Recognition of a response regulator receiver domain by a nanobody

A phenylalanine sits at the heart of the site on this target, a response regulator receiver domain-containing protein from Sinomicrobium. It lies on a helix among other hydrophobic residues, bordered by loops that carry both acidic and basic side chains. All structures and outcomes described here are computed predictions, and none has been verified by measurement.

Target sequence: MSLKVLVIEDDVVFCRLLTKYLNNNQILTKDAQSAAQAREILAAEQFDFIITDYKLPDQDGLSVLEGIKDGPNKNAKTLLMSRFKEDDMVSRARELGVLDFVQKPIKPNELLVLLEKLK

Starting nanobody: EVQLVESGGGLVQPGGSLRLSCAASGYTLDSLIMGWYRQAPGKGREFVAAIIYGGTTLYADSVKGRFTISRDNSKNTVYLQMNSLRAEDTAVYYCAARSWGGGDYAYWGQGTQVTVSS

Folding the sequences together gives this model.
């Protein structure tokens, strides 16, 4: 059974290329470009991993992760993508149980290794 | 410093073909998302196509099936084969290189004009 992953990232080209890259590597991957879109998907589908950018156009990615504990994704493993680590962001992420940070710019092959390690 | 130099633009009739090239210097392309964007007069820059080192590609809906992006790693060059050209494809075409992180593109070429006239 392959992993199922949601990628949340507002940069459409990056998001779709990353999603396509993961799918080409046998990781069933869907994308969302906003917190609102992500919440709609997460209410309807269950995922093994949720990988979210911190900065989204409507709300930050951690607010999306706060909302999953009351739905089908309460047990999903979560990763946060960010260009910079700030103390408040790191503290919130740890409190929400984020498993790891993916510092941008990413190397997609390293993301594959990380997902395999954390599965 | 990375420099991107586009070439291959020109004047063609509708239905014709052109092949654009983007030669990179001063940097290896293996960690970057390479892409083509275009800008018609009075419009914003729009995405056309992208390719990564491993060969995964992405196309705008308006060009899918007509344009093909490819890369030659030995020449550090990215290509855009444009077939079945239409008047609405008229634009300045820009090569771009960006990291896997979103946000602003790191490097842009100067652009090459493509004109499809009839």
């Amino acid at each position: 059974m392959s992993l199922k992953v949601l990628v949340i990232e507002d940069d459409v080209v990056f998001c779709r290329l990353l999603t396509k890259y993961l799918n080409n590597n046998q990781i069933l991957t869907k994308d969302a470009q906003s917190a609102a879109q992500a919440r709609e998907i997460l209410a309807a589908e269950q995922f093994d991993f949720i990988i979210t950018d911190y900065k989204l156009p409507d709300q930050d990615g951690l607010s999306v992760l706060e909302g999953i504990k009351d739905g089908p994704n309460k047990n999903a493993k979560t990763l946060l993508m960010s260009r910079f680590k700030e103390d408040d962001m790191v503290s919130r992420a740890r409190e929400l149980g984020v498993l790891d940070f993916v510092q941008k710019p990413i190397k997609p092959n390293e993301l594959l290794v990380l997902l395999e390690k954390l599965k | 410093e990375v420099q991107l130099v586009e070439s291959g633009g020109g004047l063609v009739q509708p239905g014709g073909s052109l092949r654009l090239s983007c030669a990179a210097s001063g940097y290896t392309l293996d960690s970057l998302i390479m892409g083509w964007y275009r800008q018609a007069p009075g419009k914003g820059r729009e995405f056309v196509a992208a390719i990564i080192y491993g060969g995964t590609t992405l196309y705008a809906d308006s060009v899918k099936g007509r344009f093909t992006i490819s890369r030659d790693n030995s020449k550090n060059t990215v290509y855009l084969q444009m077939n079945s050209l239409r008047a609405e494809d008229t634009a300045v075409y820009y090569c771009a290189a960006r990291s896997w992180g979103g946000g602003d593109y790191a490097y842009w070429g100067q652009g090459t004009q493509v004109t499809v006239s009839s």

Numbering is sequential along each chain and follows no antibody scheme. The nanobody's CDR2 lies along the helix that bears target F14, while CDR3 meets F14 itself and the loops around target D11 and P105. Each variant is made from the running best and compared with it. Substituted residues always belong to the nanobody, and the residues they contact belong to the target.

1. G103R places a long, basic side chain in CDR3, where glycine offers only a backbone hydrogen bond to target D11. The predicted result for binding is a gain over the starting design. Arginine keeps that bond, rests against D11 and forms a salt bridge with D10, although nanobody G101 loses its backbone hydrogen bond to target K104. A positive charge probably suits this pair of aspartates. G103R is carried forward.

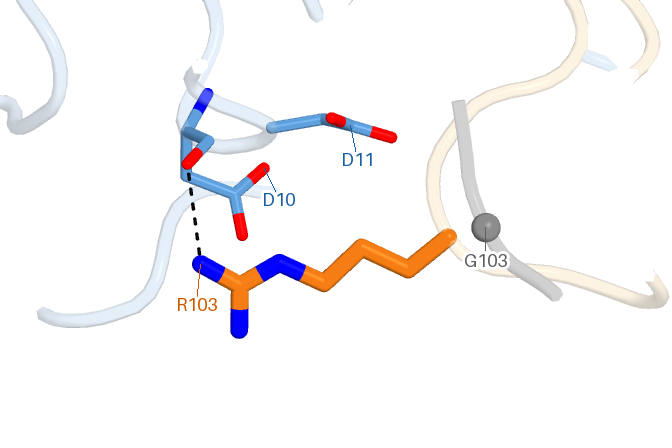
G103R beside target D10 and D11, with the old side chain in gray, the new one in orange and target residues in blue. Here and below, any dashes link polar atoms that lie close in one sampled model; the discussion ignores those that don't recur across predictions.

2. G102I replaces the neighboring glycine, which only grazes target D11, F14 and K104. Our model suggests that it hinders recognition of the target. Isoleucine lies against R83, K104 and P105, and the bond from nanobody G101 to K104 returns, but nanobody R103 loses its backbone hydrogen bond to D11. In this setting, the added packing may not repay the disturbance to the loop.

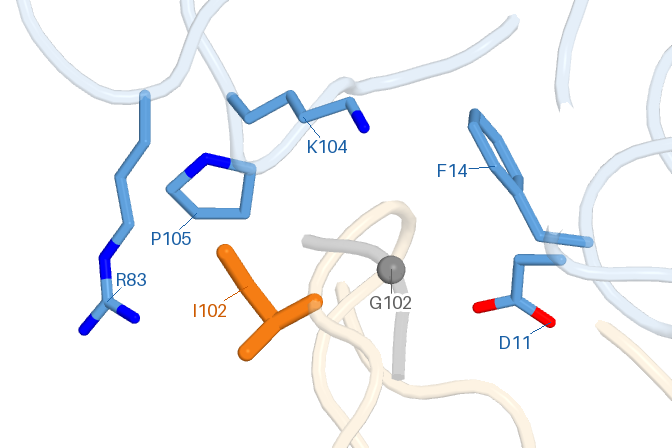
G102I with target D11, F14, R83, K104 and P105.

3. S99A removes the hydroxyl from a CDR3 serine in light contact with target P105. It is likely a wash. Alanine sits against P105, and nanobody Y105 gains contact with that proline and a hydrogen bond to target R83. The hydroxyl appears dispensable, but the new contacts bring no evident benefit, so serine stays.

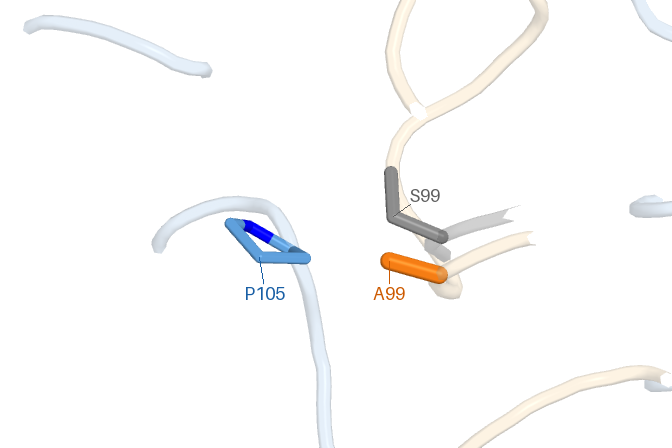
S99A beside target P105.

4. I33F puts an aromatic ring in CDR1, where isoleucine rests on target L17. The variant's predicted binding is much weaker than that of the running best. Phenylalanine reaches V13 as well as L17, while nanobody R103 loses its backbone bond to target D11. The ring may be too bulky to lie against the helix without shifting the rest of the interface.

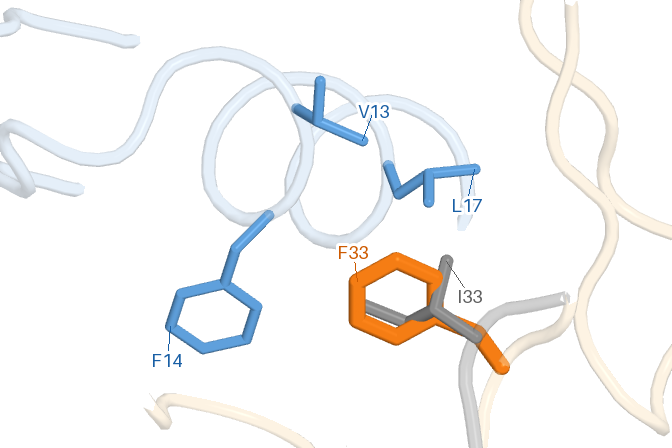
I33F with target V13, F14 and L17.

5. W100L and G102S alter CDR3 together. The tryptophan covers target F14, L17, L18, P105, I106 and P108 and shares a backbone hydrogen bond with I106, whereas G102 makes only glancing contacts. The computed result is a large loss relative to the running best. Leucine keeps the backbone bond but no longer reaches L17, L18 or P105. Serine merely brushes R83, and nanobody R103 loses its bond to target D11. An underfilled hydrophobic pocket is a plausible cause, though the two substitutions cannot be separated.

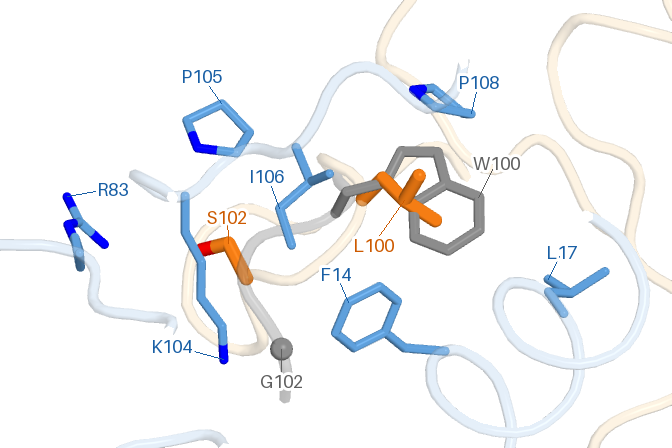
W100L and G102S with target F14, L17, R83, K104, P105, I106 and P108.

6. G102E brings an acid to the glycine that skims target D11, F14 and K104. The model suggests that recognition suffers. Glutamate contacts P105 and forms a salt bridge with R83, but nanobody R103 loses both its backbone bond and its packing with target D11. As with isoleucine, a side chain here seems to gain on one side of the loop at a cost to the other.

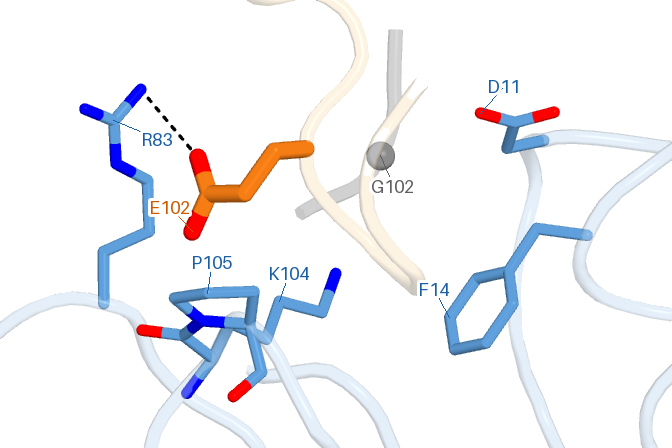
G102E with target D11, F14, R83, K104 and P105.

7. I33M, T56W, G102R and R103H span all three CDRs. I33 rests on target L17 and T56 on K20, while G102 lies lightly against D11 and R103 grips D10 and D11. The combination is likely a major setback. The model cannot place this variant on the target with confidence, so no contacts explain the result. Removing the arginine that pairs with D10 is one possible contributor.

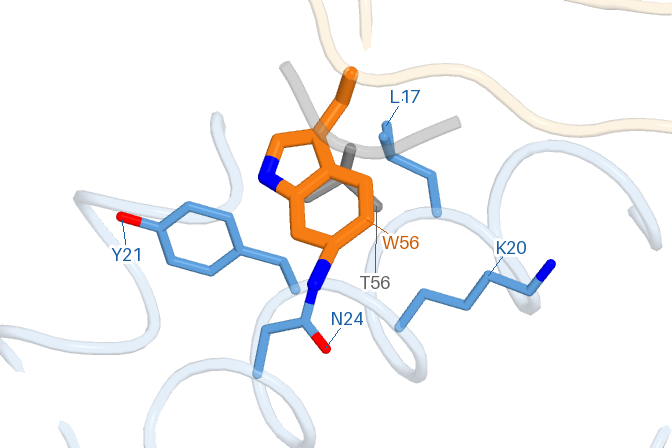
T56W with target L17, K20, Y21 and N24.

8. A50V, S99R, G101D and R103P come together. A50, in CDR2, lies at the fringe of target V13 and L17, S99 and G101 brush P105, and R103 holds the salt bridge to D10. Binding is predicted to be much weaker than that of the running best. Again no reliable complex emerges. Proline lacks both arginine's charge and a backbone NH, but any of the four substitutions could be responsible.

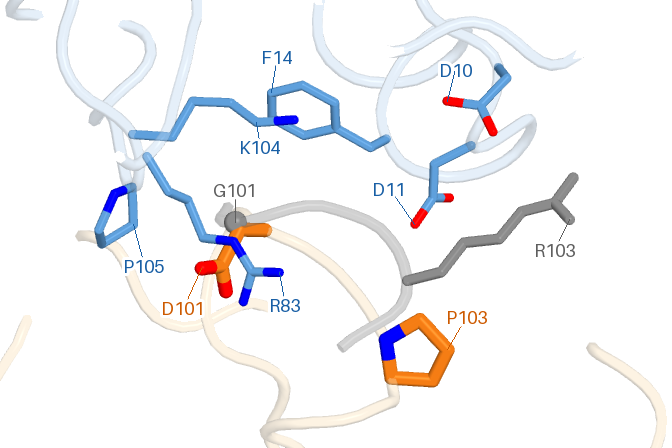
G101D and R103P with target D10, D11, F14, R83, K104 and P105.

9. L58F and G102Y introduce two rings, one replacing a CDR2 leucine that spans target V13, R16 and L17, the other the lightly engaged CDR3 glycine. The predicted result is a steep loss relative to the running best. Phenylalanine meets the same three residues. Tyrosine lies on R83 and P105 and hydrogen-bonds to the K104 backbone, while nanobody R103 loses its bond to target D11. Crowding at either position is possible, but the contacts do not settle it.

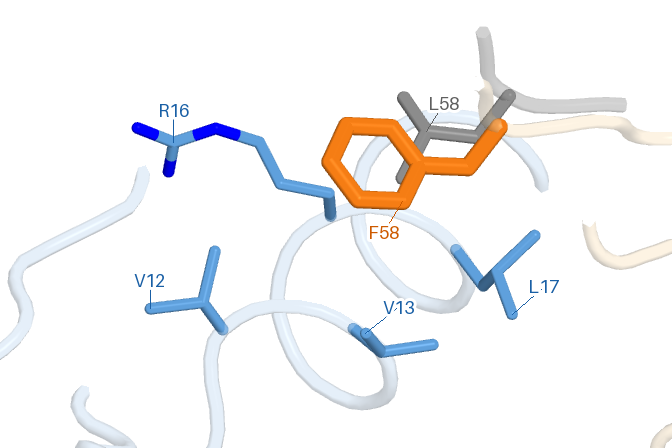
L58F with target V12, V13, R16 and L17.

10. W100Y, G101Y, G102R and R103Y rewrite the tip of CDR3, replacing the tryptophan over target F14, two glycines with slight contacts and the arginine at D10. Our model suggests that they severely hinder recognition. Y100 touches F14, K107 and P108 but gives up L17, L18 and the backbone bond to I106. Y101 lies on R83, K104 and P105, R102 only grazes D11, and Y103 finds no stable partner. Losing the hydrophobic and charged anchors together probably outweighs the new packing.

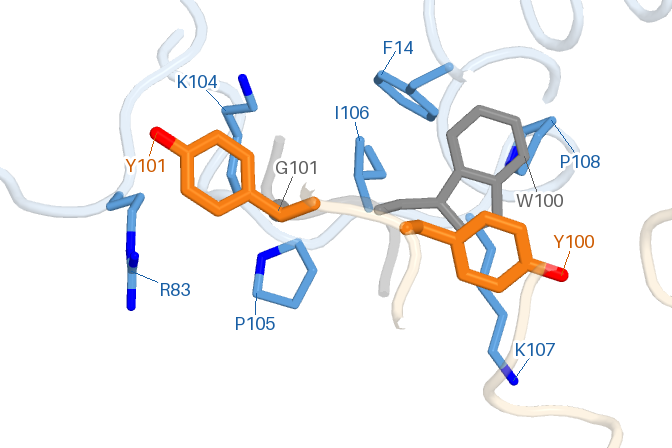
W100Y and G101Y with target F14, R83, K104, P105, I106, K107 and P108.

11. L58D and G102Y exchange the leucine on target V13, R16 and L17 for an acid, and the glycine near D11 for a ring. The pair is likely a serious setback. Aspartate forms salt bridges with R16 and K20 but leaves V13. Tyrosine lies on R83, K104 and P105, and nanobody R103 again loses its bond to target D11. Exposed salt bridges may be poor payment for hydrophobic contact, although G102Y, shared with variant 9, could account for both losses.

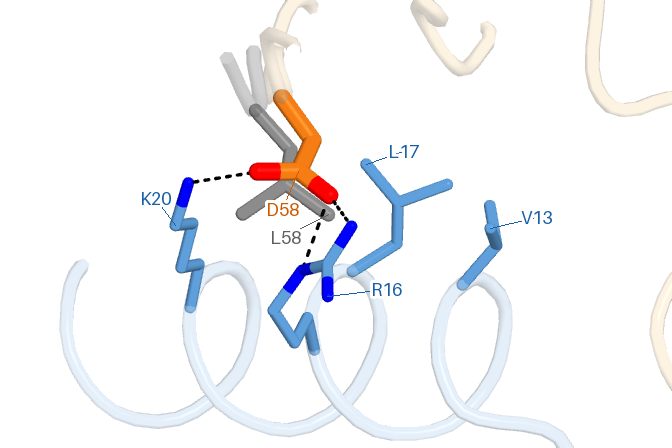
L58D with target V13, R16, L17 and K20.

12. T56W and R103S enlarge the CDR2 residue on target K20 and shorten the CDR3 residue on D10 and D11. Computed binding is far weaker than that of the running best. Tryptophan contacts N24 instead of K20, and serine retains only the backbone bond to D11. Nanobody Y105 gains contact with target R83 and P105. The missing salt bridge is a likely factor, given variant 1, but tryptophan may add to the cost.

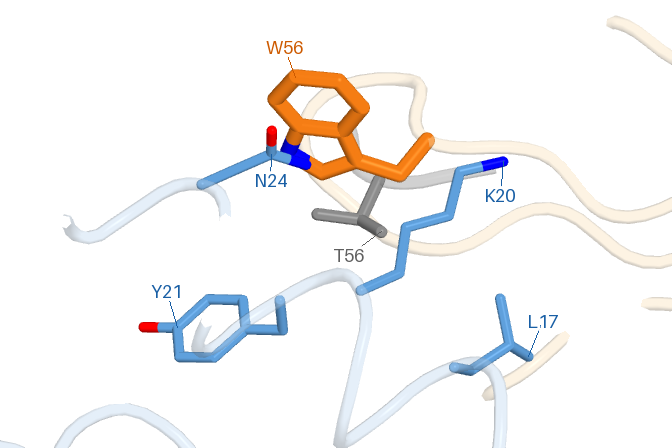
T56W with target L17, K20, Y21 and N24.

13. S99R and W100F change the serine beside target P105 and the tryptophan in the pocket around F14. The predicted result is a loss relative to the running best. Phenylalanine keeps the backbone bond to I106 and all the pocket contacts except P105, which R99 now covers. Nanobody R103 leaves target D11, pairs with D53 and comes close to the like charge of K104. Either the smaller ring or this rearrangement could explain the loss.

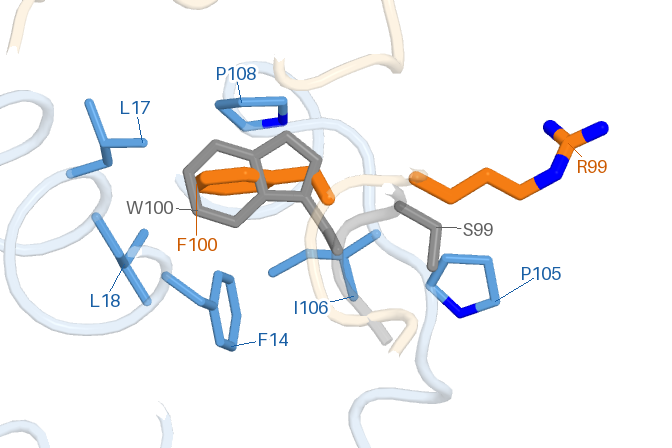
W100F and S99R with target F14, L17, L18, P105, I106 and P108.

14. R98Y and G102A replace a CDR3 arginine that forms a salt bridge with target D11 and the glycine that skims the same aspartate. The model suggests that they impair recognition. Tyrosine makes only slight contact with V13, as does alanine with P105, and nanobody R103 also lets go of D11. Leaving this aspartate without either arginine is probably costly, though neither substitution is isolated here.

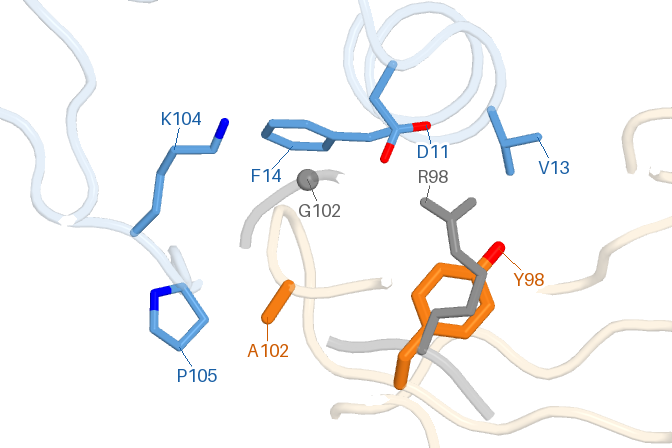
R98Y and G102A with target D11, V13, F14, K104 and P105.

15. L58V shortens the leucine on target V13, R16 and L17, and G102K adds a positive charge at the glycine near K104. Together they are likely a large setback. Valine falls short of V13, and lysine sits close to the positively charged R83. Nanobody W100 loses its backbone bond to target I106, and R103 its hold on D11. Charge repulsion and poorer coverage of the helix may both contribute.

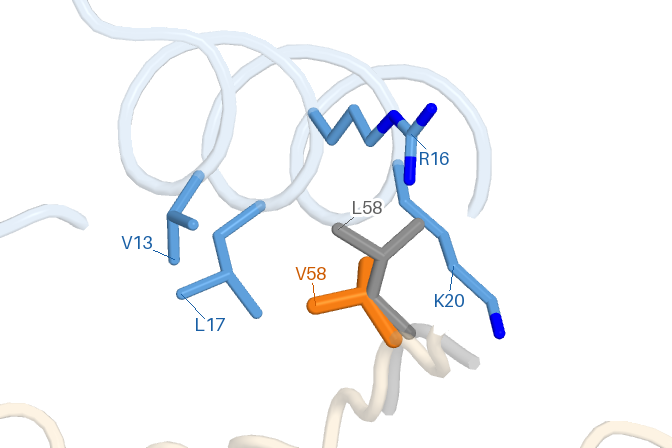
L58V with target V13, R16, L17 and K20.

16. I52T, T56I, G102I and A106K alter CDR2 and CDR3. I52 rests on target L17 and Y21, T56 rests on K20, G102 has only marginal contacts, and A106 has no lasting ones. Predicted binding is stronger than that of the running best. T52 keeps L17, while I56 covers K20 and takes over Y21. K106 finds no stable partner. I102 lies on R83, K104 and P105, with the same exchange of backbone bonds as in variant 2. Since G102I alone was unfavorable, the gain presumably depends on its companions, perhaps through better hydrophobic packing at Y21. All four are carried forward.

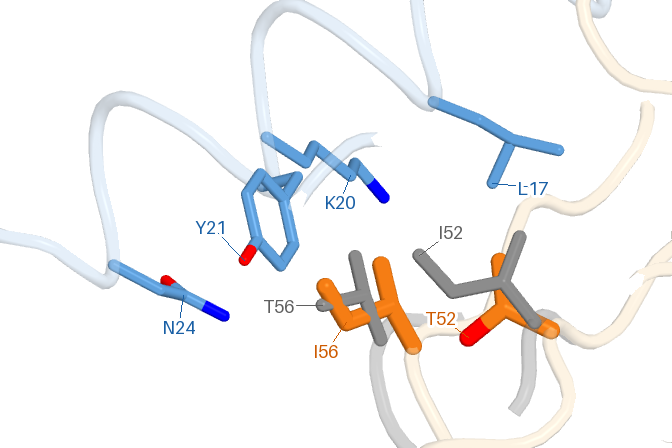
T56I and I52T with target L17, K20, Y21 and N24.

17. R98H and W100F change the arginine paired with target D11 and the tryptophan on F14, L17, L18, I106 and P108. The computed result is a large loss relative to the running best. No dependable binding geometry is found, so the explanation is tentative. Histidine is shorter than arginine and mostly neutral, and phenylalanine offers less surface than tryptophan, which could weaken two anchors at once.

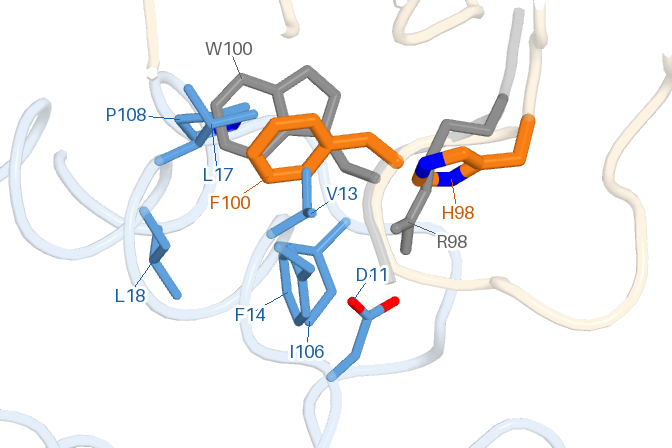
W100F and R98H with target D11, V13, F14, L17, L18, I106 and P108.

18. T28D in CDR1 and D104E in CDR3 replace two residues that have no persistent contact with the target. Our model suggests that they enhance recognition. D28 remains unengaged, whereas E104 forms a salt bridge with target R83. Glutamate's extra methylene plausibly brings the charge within reach, though a contribution from T28D cannot be excluded. Both are carried forward.

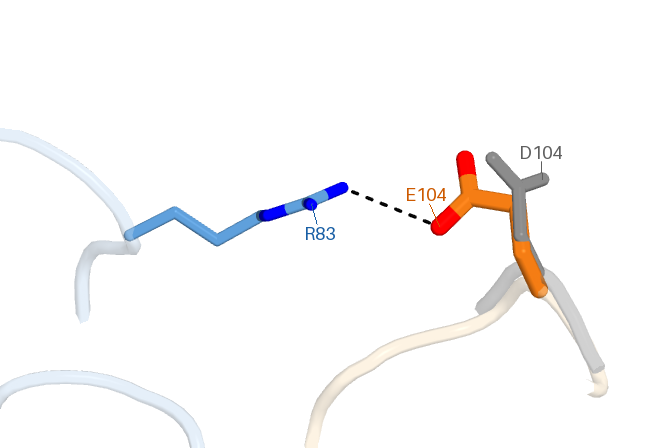
D104E beside target R83.

Variant 18 is the best design overall, carrying T28D, I52T, T56I, G102I, G103R, D104E and A106K. Its interface is modelled with confidence, and its predicted binding is far better than that of the starting nanobody.

Final nanobody: EVQLVESGGGLVQPGGSLRLSCAASGYDLDSLIMGWYRQAPGKGREFVAAITYGGITLYADSVKGRFTISRDNSKNTVYLQMNSLRAEDTAVYYCAARSWGIREYKYWGQGTQVTVSS

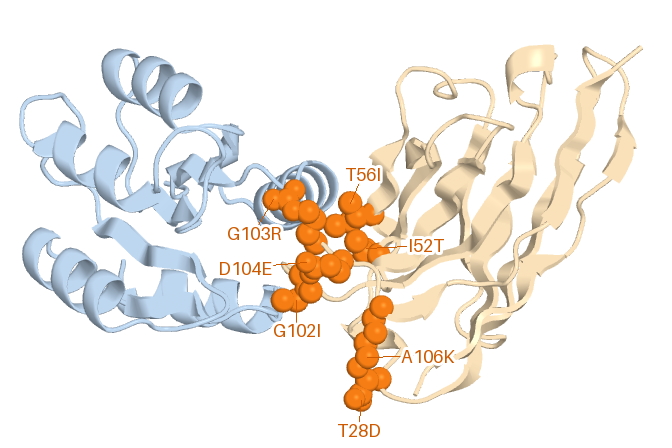
The whole final complex, with the target in pale blue, the nanobody in pale orange and the side chains that differ from the start as orange spheres.

The predictions favor a hydrophobic center flanked by matched charges. Nanobody W100 fills the pocket formed by target F14, L17, L18, I106 and P108 and bonds to the I106 backbone. Along the helix, nanobody I33, framework F47, T52, I56 and L58 cover target V13, R16, L17, K20 and Y21, mostly with medium-sized nonpolar side chains. Arginines at nanobody positions 98 and 103 meet target D11 and D10, and glutamate at position 104 meets target R83. Serine or alanine serves at nanobody position 99.

The predictions disfavor phenylalanine at nanobody position 33. They also argue against shrinking W100, replacing L58 or removing either arginine, although these changes appear only in combinations. Position 102 depends on context: isoleucine and glutamate are each unfavorable alone, and isoleucine is retained only alongside other substitutions. An added contact, even a salt bridge, is best judged by what the rest of the loop gives up to make it.